# Side-chain swaps in a minibinder against a Fido domain protein

An arginine on one of the target's helices offers a binder both a charged tip and a long aliphatic stem, close to a patch of methionine and leucine side chains. The target is a Fido domain-containing protein from Lactiplantibacillus fabifermentans, and the binder is a three-helix design of 89 residues. All structures and binding effects described here are model predictions, and experiments might show otherwise.

Target sequence: MTVYLDAVQLQAMNKQLLAGTGERSFVRNSAGLDSIENLPKQRFFGTEAYPSLPAKLGITYIKLINLHCFEDANKRTAALALAMLADLNGWVLTYSNEELADLTIKVAALNDAQLDYDALYLAIENHLQPR

Starting binder sequence: MRRFRRYRAELRRYEAAFERYEEEAEEEPSDDMAFAVSIAAFRLGRLAERMREAADDDDDRREAREAFRLARRARRLAFRIDAEARRRR

The two are predicted to dock like this:
Amino acid sequence: MTVYLDAVQLQAMNKQLLAGTGERSFVRNSAGLDSIENLPKQRFFGTEAYPSLPAKLGITYIKLINLHCFEDANKRTAALALAMLADLNGWVLTYSNEELADLTIKVAALNDAQLDYDALYLAIENHLQPR
Amino acid sequence: MRRFRRYRAELRRYEAAFERYEEEAEEEPSDDMAFAVSIAAFRLGRLAERMREAADDDDDRREAREAFRLARRARRLAFRIDAEARRRR
Repeated sequence: MTVYLDAVQLQAMNKQLLAGTGERSFVRNSAGLDSIENLPKQRFFGTEAYPSLPAKLGITYIKLINLHCFEDANKRTAALALAMLADLNGWVLTYSNEELADLTIKVAALNDAQLDYDALYLAIENHLQPR
Repeated sequence: MRRFRRYRAELRRYEAAFERYEEEAEEEPSDDMAFAVSIAAFRLGRLAERMREAADDDDDRREAREAFRLARRARRLAFRIDAEARRRR
């Protein structure tokens, strides 16, 4: 059974990231955050929209980067959420710290038309190893 | 037991990486470096949790506490690097 992160858990990650910085943790787009919580679970006509673990992780990660649900640290929250989701599901995300940071920055620089979602899901799949 | 040995080896790698981050931060801090260090701090916190859960004796528990301390130091380093990189822009 797949383990997901809900909106409260995502907020907690953002809050923990900012706790020592003097910056506040604030949700500026709560509807977006609720949408992200539900995206990896979406079904239509009885079929999952994101049937694989890499796709579930990838869509969550992409939307955390792009919907700007938080006032601050959206990219960092997305990177940590990706690593956490892998971990909660029994996998190690094998990107180095530098590789994950670089990937996140590159995804953030692309608009939706430029982003190849399936290529990203495959890249994530190739960087998941069992714990 | 065997799991703890693996975690301990991983902790040693993070200790080495942290020393490199500290040196690089003094020479050429950047937003990218701050980001990478914040990821390292998070992963190290997760490692520390696993070490605590797997700990069998007082020595193991001591090492788990060291991992938590390193995670906090890494978080503070990420914050410092970010602040310094902003100053130099």

At the start, binder helix 2 supplies most of the interface. Its Phe35, Ile39 and Phe42 lie against the target's helices, while Arg43, Arg46 and Arg50 make polar contacts. From helix 3, Asp82 pairs with the target's arginine, Arg76. Every swap is made in the binder, and each mutant is built on the running best and compared with it.

## The contact face of helix 2

Swapping alanine 34 to aspartate and arginine 43 to threonine sends computed binding sharply down. Before the swaps, Ala34 grazes target Arg76, and Arg43 hydrogen-bonds to target Asn97 and the backbone of Leu93 and Tyr95. The mutant cannot be placed reliably on the target. Threonine is probably too short to replace those bonds, but either swap could contribute.

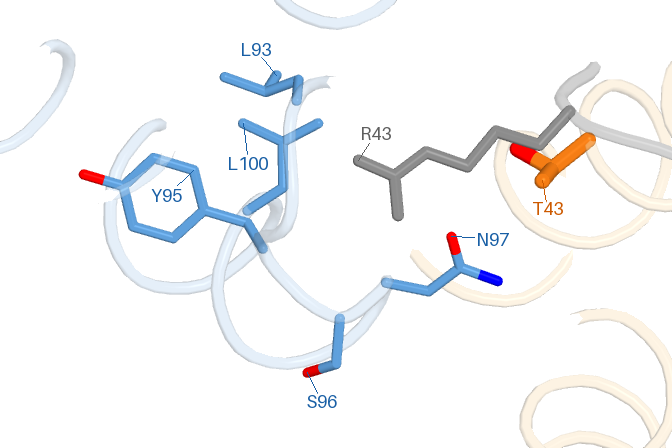
Arginine 43 to threonine, with the old side chain gray, the new one orange, and target residues including Leu93, Tyr95 and Asn97 blue. Dashes in these pictures mark polar contacts in a single prediction; the text goes by what most predictions agree on, which may be fewer bonds.

Arginine 50 to glutamine is disfavored by the calculation. Arg50 forms a salt bridge with target Asp87 despite lying near the positive charge of target Arg131, whereas Gln50 only brushes Arg131. Losing Asp87 apparently outweighs any relief from repulsion.

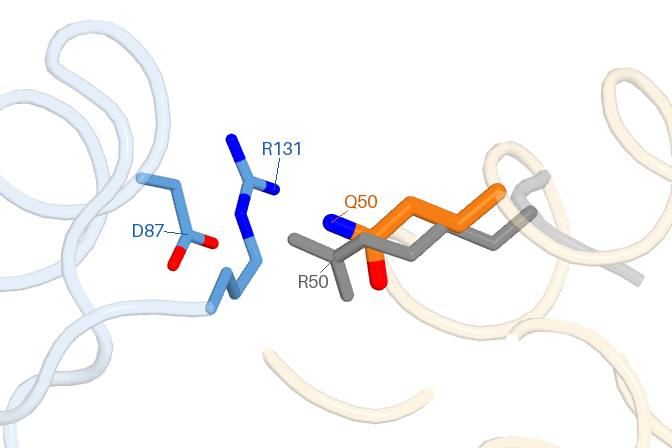
Arginine 50 to glutamine, beside target Asp87 and Arg131.

When phenylalanine 42 to glutamine accompanies arginine 50 to glutamine, computed binding goes down steeply. Phe42 normally rests on target Met13, Leu80 and Met84, and the mutant has no dependable binding position. The loss exceeds that from Gln50 alone, suggesting that a polar amide suits this hydrophobic patch poorly.

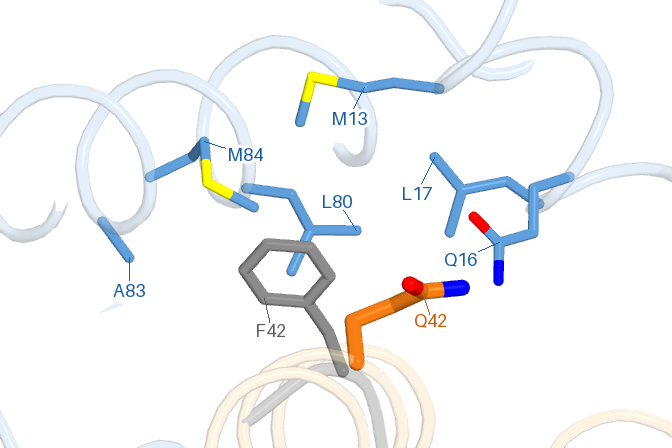
Phenylalanine 42 to glutamine, with target Met13, Leu80, Ala83 and Met84.

With alanine 36 to valine, computed binding goes up, and this mutant becomes the running best. Alanine contacts target Glu98, while valine reaches Asn97 as well, so its compact branch plausibly fills spare room. Elsewhere, binder Arg86 gains contact with target Glu23 and a salt bridge to target Asp72, and binder Asp32 no longer sits near the like-charged target Asp102.

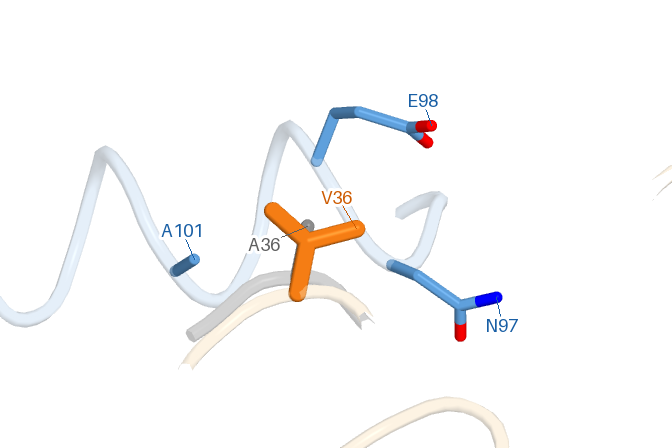
Alanine 36 to valine, next to target Asn97, Glu98 and Ala101.

The calculation strongly disfavors phenylalanine 42 to serine. Serine still touches target Leu80 but loses Met13 and Met84, and the salt bridge from binder Asp82 to target Arg76 also disappears. As with glutamine, the likely problem is that a smaller, polar side chain cannot cover the patch.

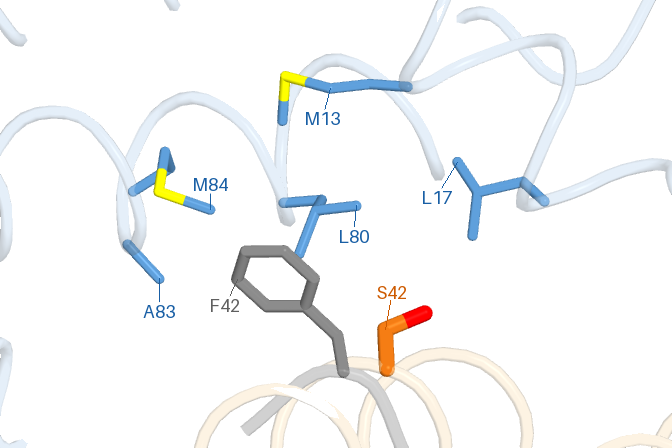
Phenylalanine 42 to serine, facing target Met13, Leu80 and Met84.

Changing arginine 46 to histidine takes computed binding far down. Both side chains lie against target Met84, but the salt bridge to target Asp87 gives way to packing and a hydrogen bond. A mostly neutral histidine may be a poor substitute for a full charge here, although binder Asp82 also loses target Arg76.

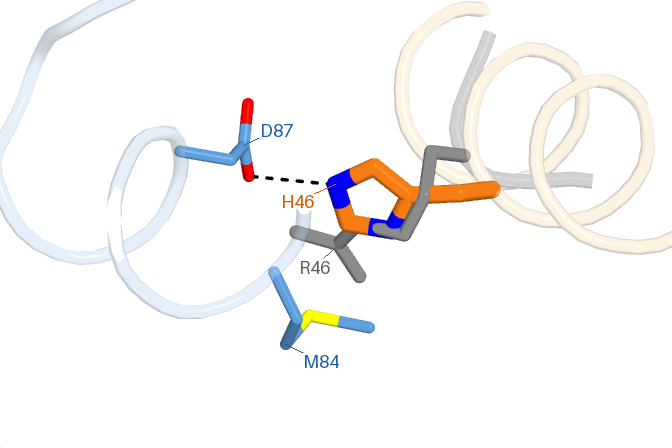
Arginine 46 to histidine, with target Met84 and Asp87.

## Helix 3 and its neighbors on helix 2

Arginine 43 to isoleucine, combined with aspartate 82 to tryptophan, is heavily disfavored by the calculation. The binder docks differently. In place of arginine's hydrogen bonds to target Leu93, Tyr95 and Asn97, Ile43 meets target Gln16, Leu17 and Leu80. Trp82 has no stable partner, where aspartate paired with target Arg76. The lost polar contacts may help set the binder's orientation, though their separate roles are unresolved.

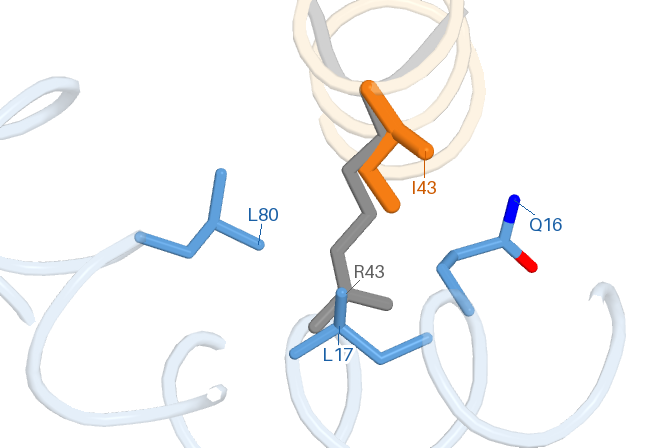
Arginine 43 to isoleucine, with the old binder overlaid on the new pose near target Gln16, Leu17 and Leu80.

For arginine 50 to glutamate together with phenylalanine 79 to leucine, computed binding goes down. Glu50 reverses the charge relationships, pairing with target Arg131 while facing the like charge of Asp87. Leu79 keeps the target loop residues Gly20 and Thr21 but loses Ala19, which phenylalanine reaches. Either change could account for the decline.

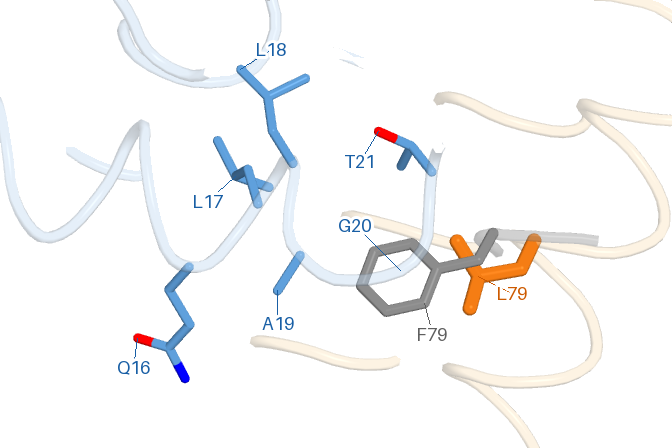
Phenylalanine 79 to leucine, along target Ala19, Gly20 and Thr21.

Arginine 75 to alanine leaves computed binding about the same. In the running best, Arg75 only skims target Gln16, and alanine makes no lasting contact, so there seems little to lose. The swap is not carried forward.

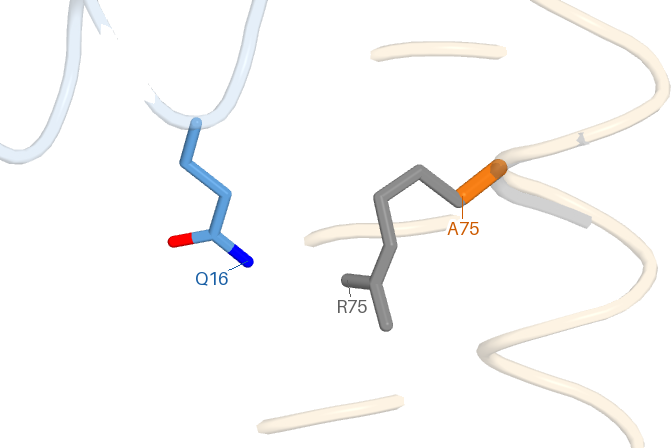
Arginine 75 to alanine, near target Gln16.

## The flanks of helix 2

On swapping valine 36 to lysine, computed binding goes down markedly. Lysine retains the contact with target Glu98 but gives up Asn97, and it forms no salt bridge with the glutamate. Taken with the alanine and valine results, this suggests that a compact nonpolar fit matters more here than complementary charge.

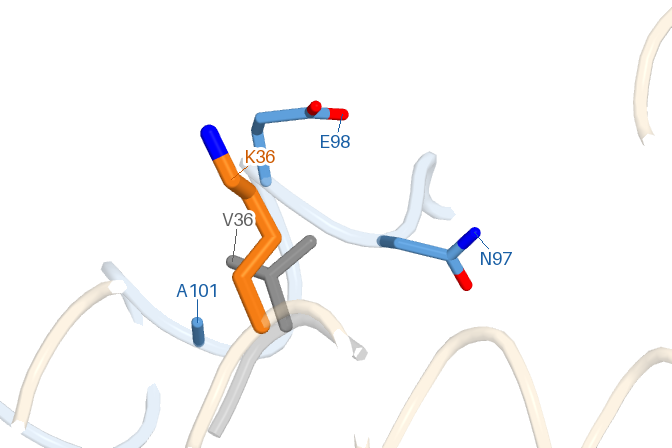
Valine 36 to lysine, beside target Asn97, Glu98 and Ala101.

Alanine 34 to glycine plus alanine 40 to leucine is favored by the calculation, and both swaps join Val36 in the running best. Their own contacts explain little: Gly34 lightly touches target Arg76 where alanine had no steady contact, and position 40 only grazes target Asn97 before and after.

Other positions change more. Binder Ser38 gains a hydrogen bond to target Arg76, and binder Tyr21 and Asp32 settle against target Glu98 and Ile105, respectively. Meanwhile, binder Ile39 loses target Ala79, and binder Arg86 loses target Glu23 and Asp72. A small adjustment of the helix may be responsible, but neither swap can be credited alone.

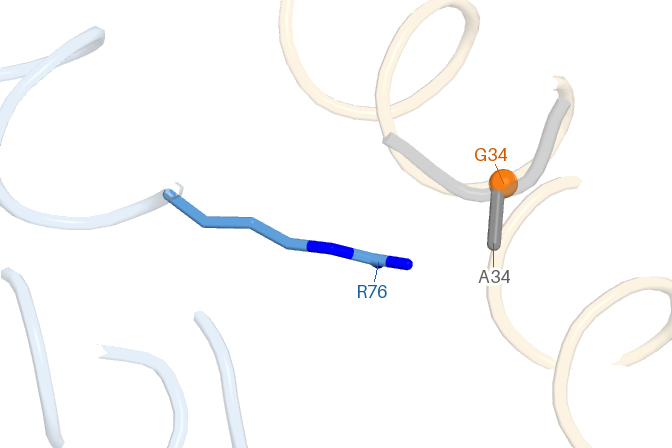
Alanine 34 to glycine, next to target Arg76.

With glutamate 49 to leucine, computed binding is essentially unchanged. Neither side chain engages the target consistently, which probably explains the indifference, and Glu49 stays.

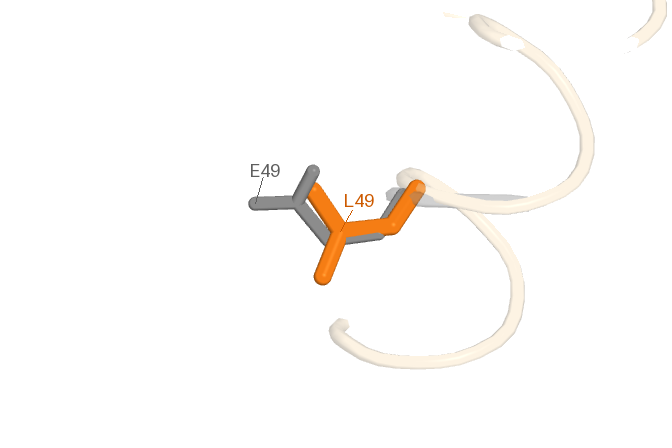
Glutamate 49 to leucine, with no target residue near enough to draw.

## The polar rim and outer surface

The mutant carrying aspartate 82 to tryptophan and arginine 86 to tyrosine is strongly disfavored by the calculation. Trp82 leans on target Arg76 but cannot form aspartate's salt bridge, and Tyr86 loses arginine's faint contacts with target Thr21 and Glu23. Binder Ser38 and Asp32 also let go of target Arg76 and Ile105, respectively. Disrupted polar bonding around Arg76 is a likely cause, although Trp82 is never tested alone.

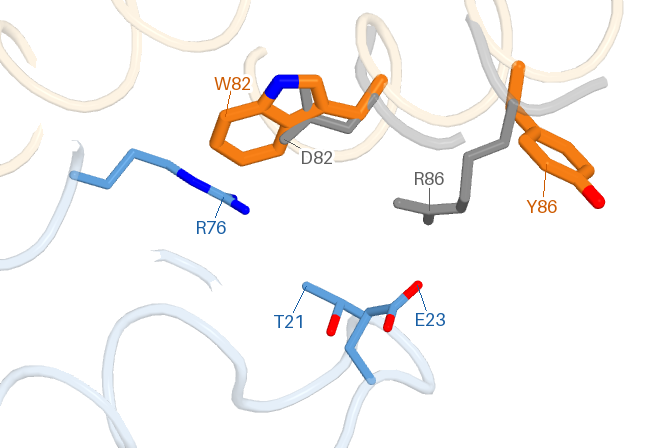
Aspartate 82 to tryptophan and arginine 86 to tyrosine, with target Thr21, Glu23 and Arg76.

After arginine 50 to histidine, computed binding holds roughly level, and the running best keeps arginine. His50 replaces the salt bridge to target Asp87 with a hydrogen bond and lies against both Asp87 and target Arg131. Unlike glutamine or glutamate, it preserves a favorable contact with the aspartate, which may be why it is tolerated.

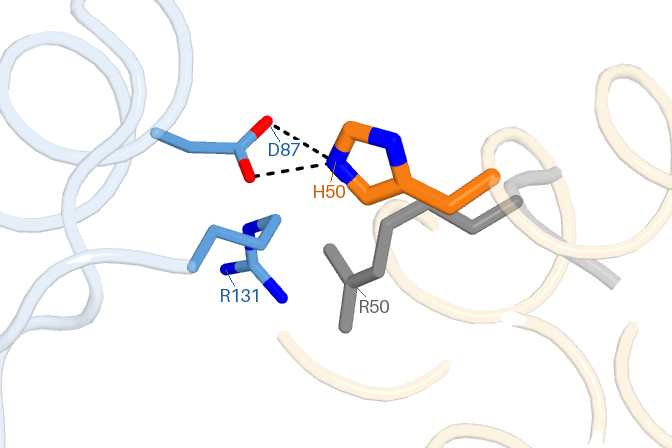
Arginine 50 to histidine, with target Asp87 and Arg131.

Pairing glutamate 10 to arginine with arginine 50 to histidine makes little difference to computed binding, and neither swap is kept. Arg10 just reaches target Val92, where glutamate had no regular partner. His50 hydrogen-bonds to target Asp87 and Arg131, and binder Arg6 bonds to the backbone of Arg131. Added contacts evidently need not improve the prediction.

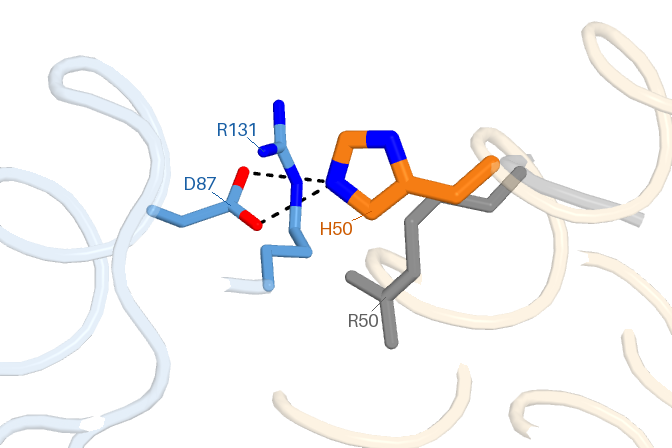
Arginine 50 to histidine in the double mutant, beside target Asp87 and Arg131.

Aspartate 56 to glutamate is neutral in the calculation and is not retained. The swap conserves the charge at a binder loop position that makes no persistent target contact in either form.

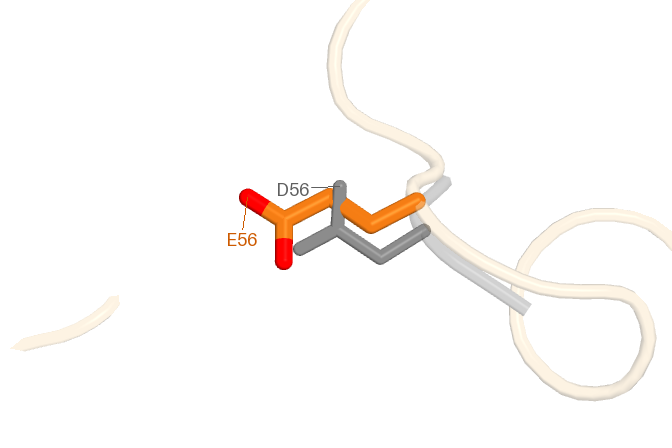
Aspartate 56 to glutamate, with no target residue in drawing range.

## The interface as a whole

The best design overall carries alanine 34 to glycine, alanine 36 to valine and alanine 40 to leucine. Its computed binding is far above that of the start, and its interface is predicted with confidence.

Final binder sequence: MRRFRRYRAELRRYEAAFERYEEEAEEEPSDDMGFVVSILAFRLGRLAERMREAADDDDDRREAREAFRLARRARRLAFRIDAEARRRR

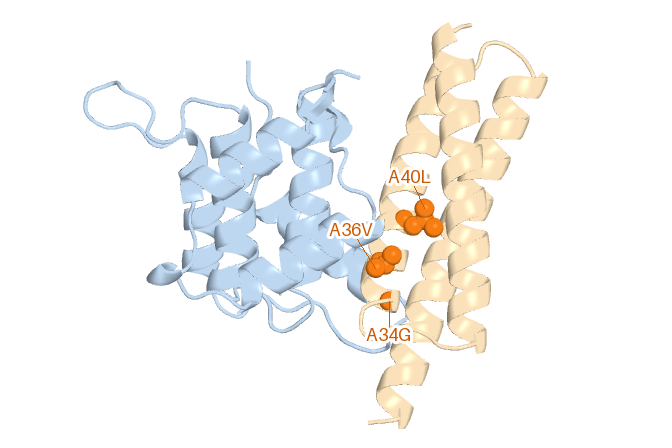
The final complex, with the target pale blue, the binder pale orange, and side chains that differ from the start as orange spheres.

The predictions favor a binder helix with a hydrophobic center and polar anchors around it. Position 42 prefers a large nonpolar side chain, here phenylalanine, over target Met13, Leu80 and Met84. Position 36 does best with compact valine against target Asn97 and Glu98, and Gly34 and Leu40 are favored as a pair. Binder Phe35 and Ile39 supply much of the remaining packing, though neither is varied, and Phe79 covers the target loop from Ala19 to Thr21.

Among the polar positions, the calculation prefers arginine at 46 for target Asp87 and accepts arginine or histidine at 50. It also appears to favor binder Arg43 for the target backbone and binder Asp82 for target Arg76, although that evidence comes from double swaps. The swaps tried at binder positions 10, 49, 56 and 75 matter little. On these predictions, the changes to avoid are smaller polar residues at 42, lysine at 36, histidine at 46, and swaps that remove the binder's polar bonds to target Asp87, Arg76 or the backbone of Leu93 and Tyr95.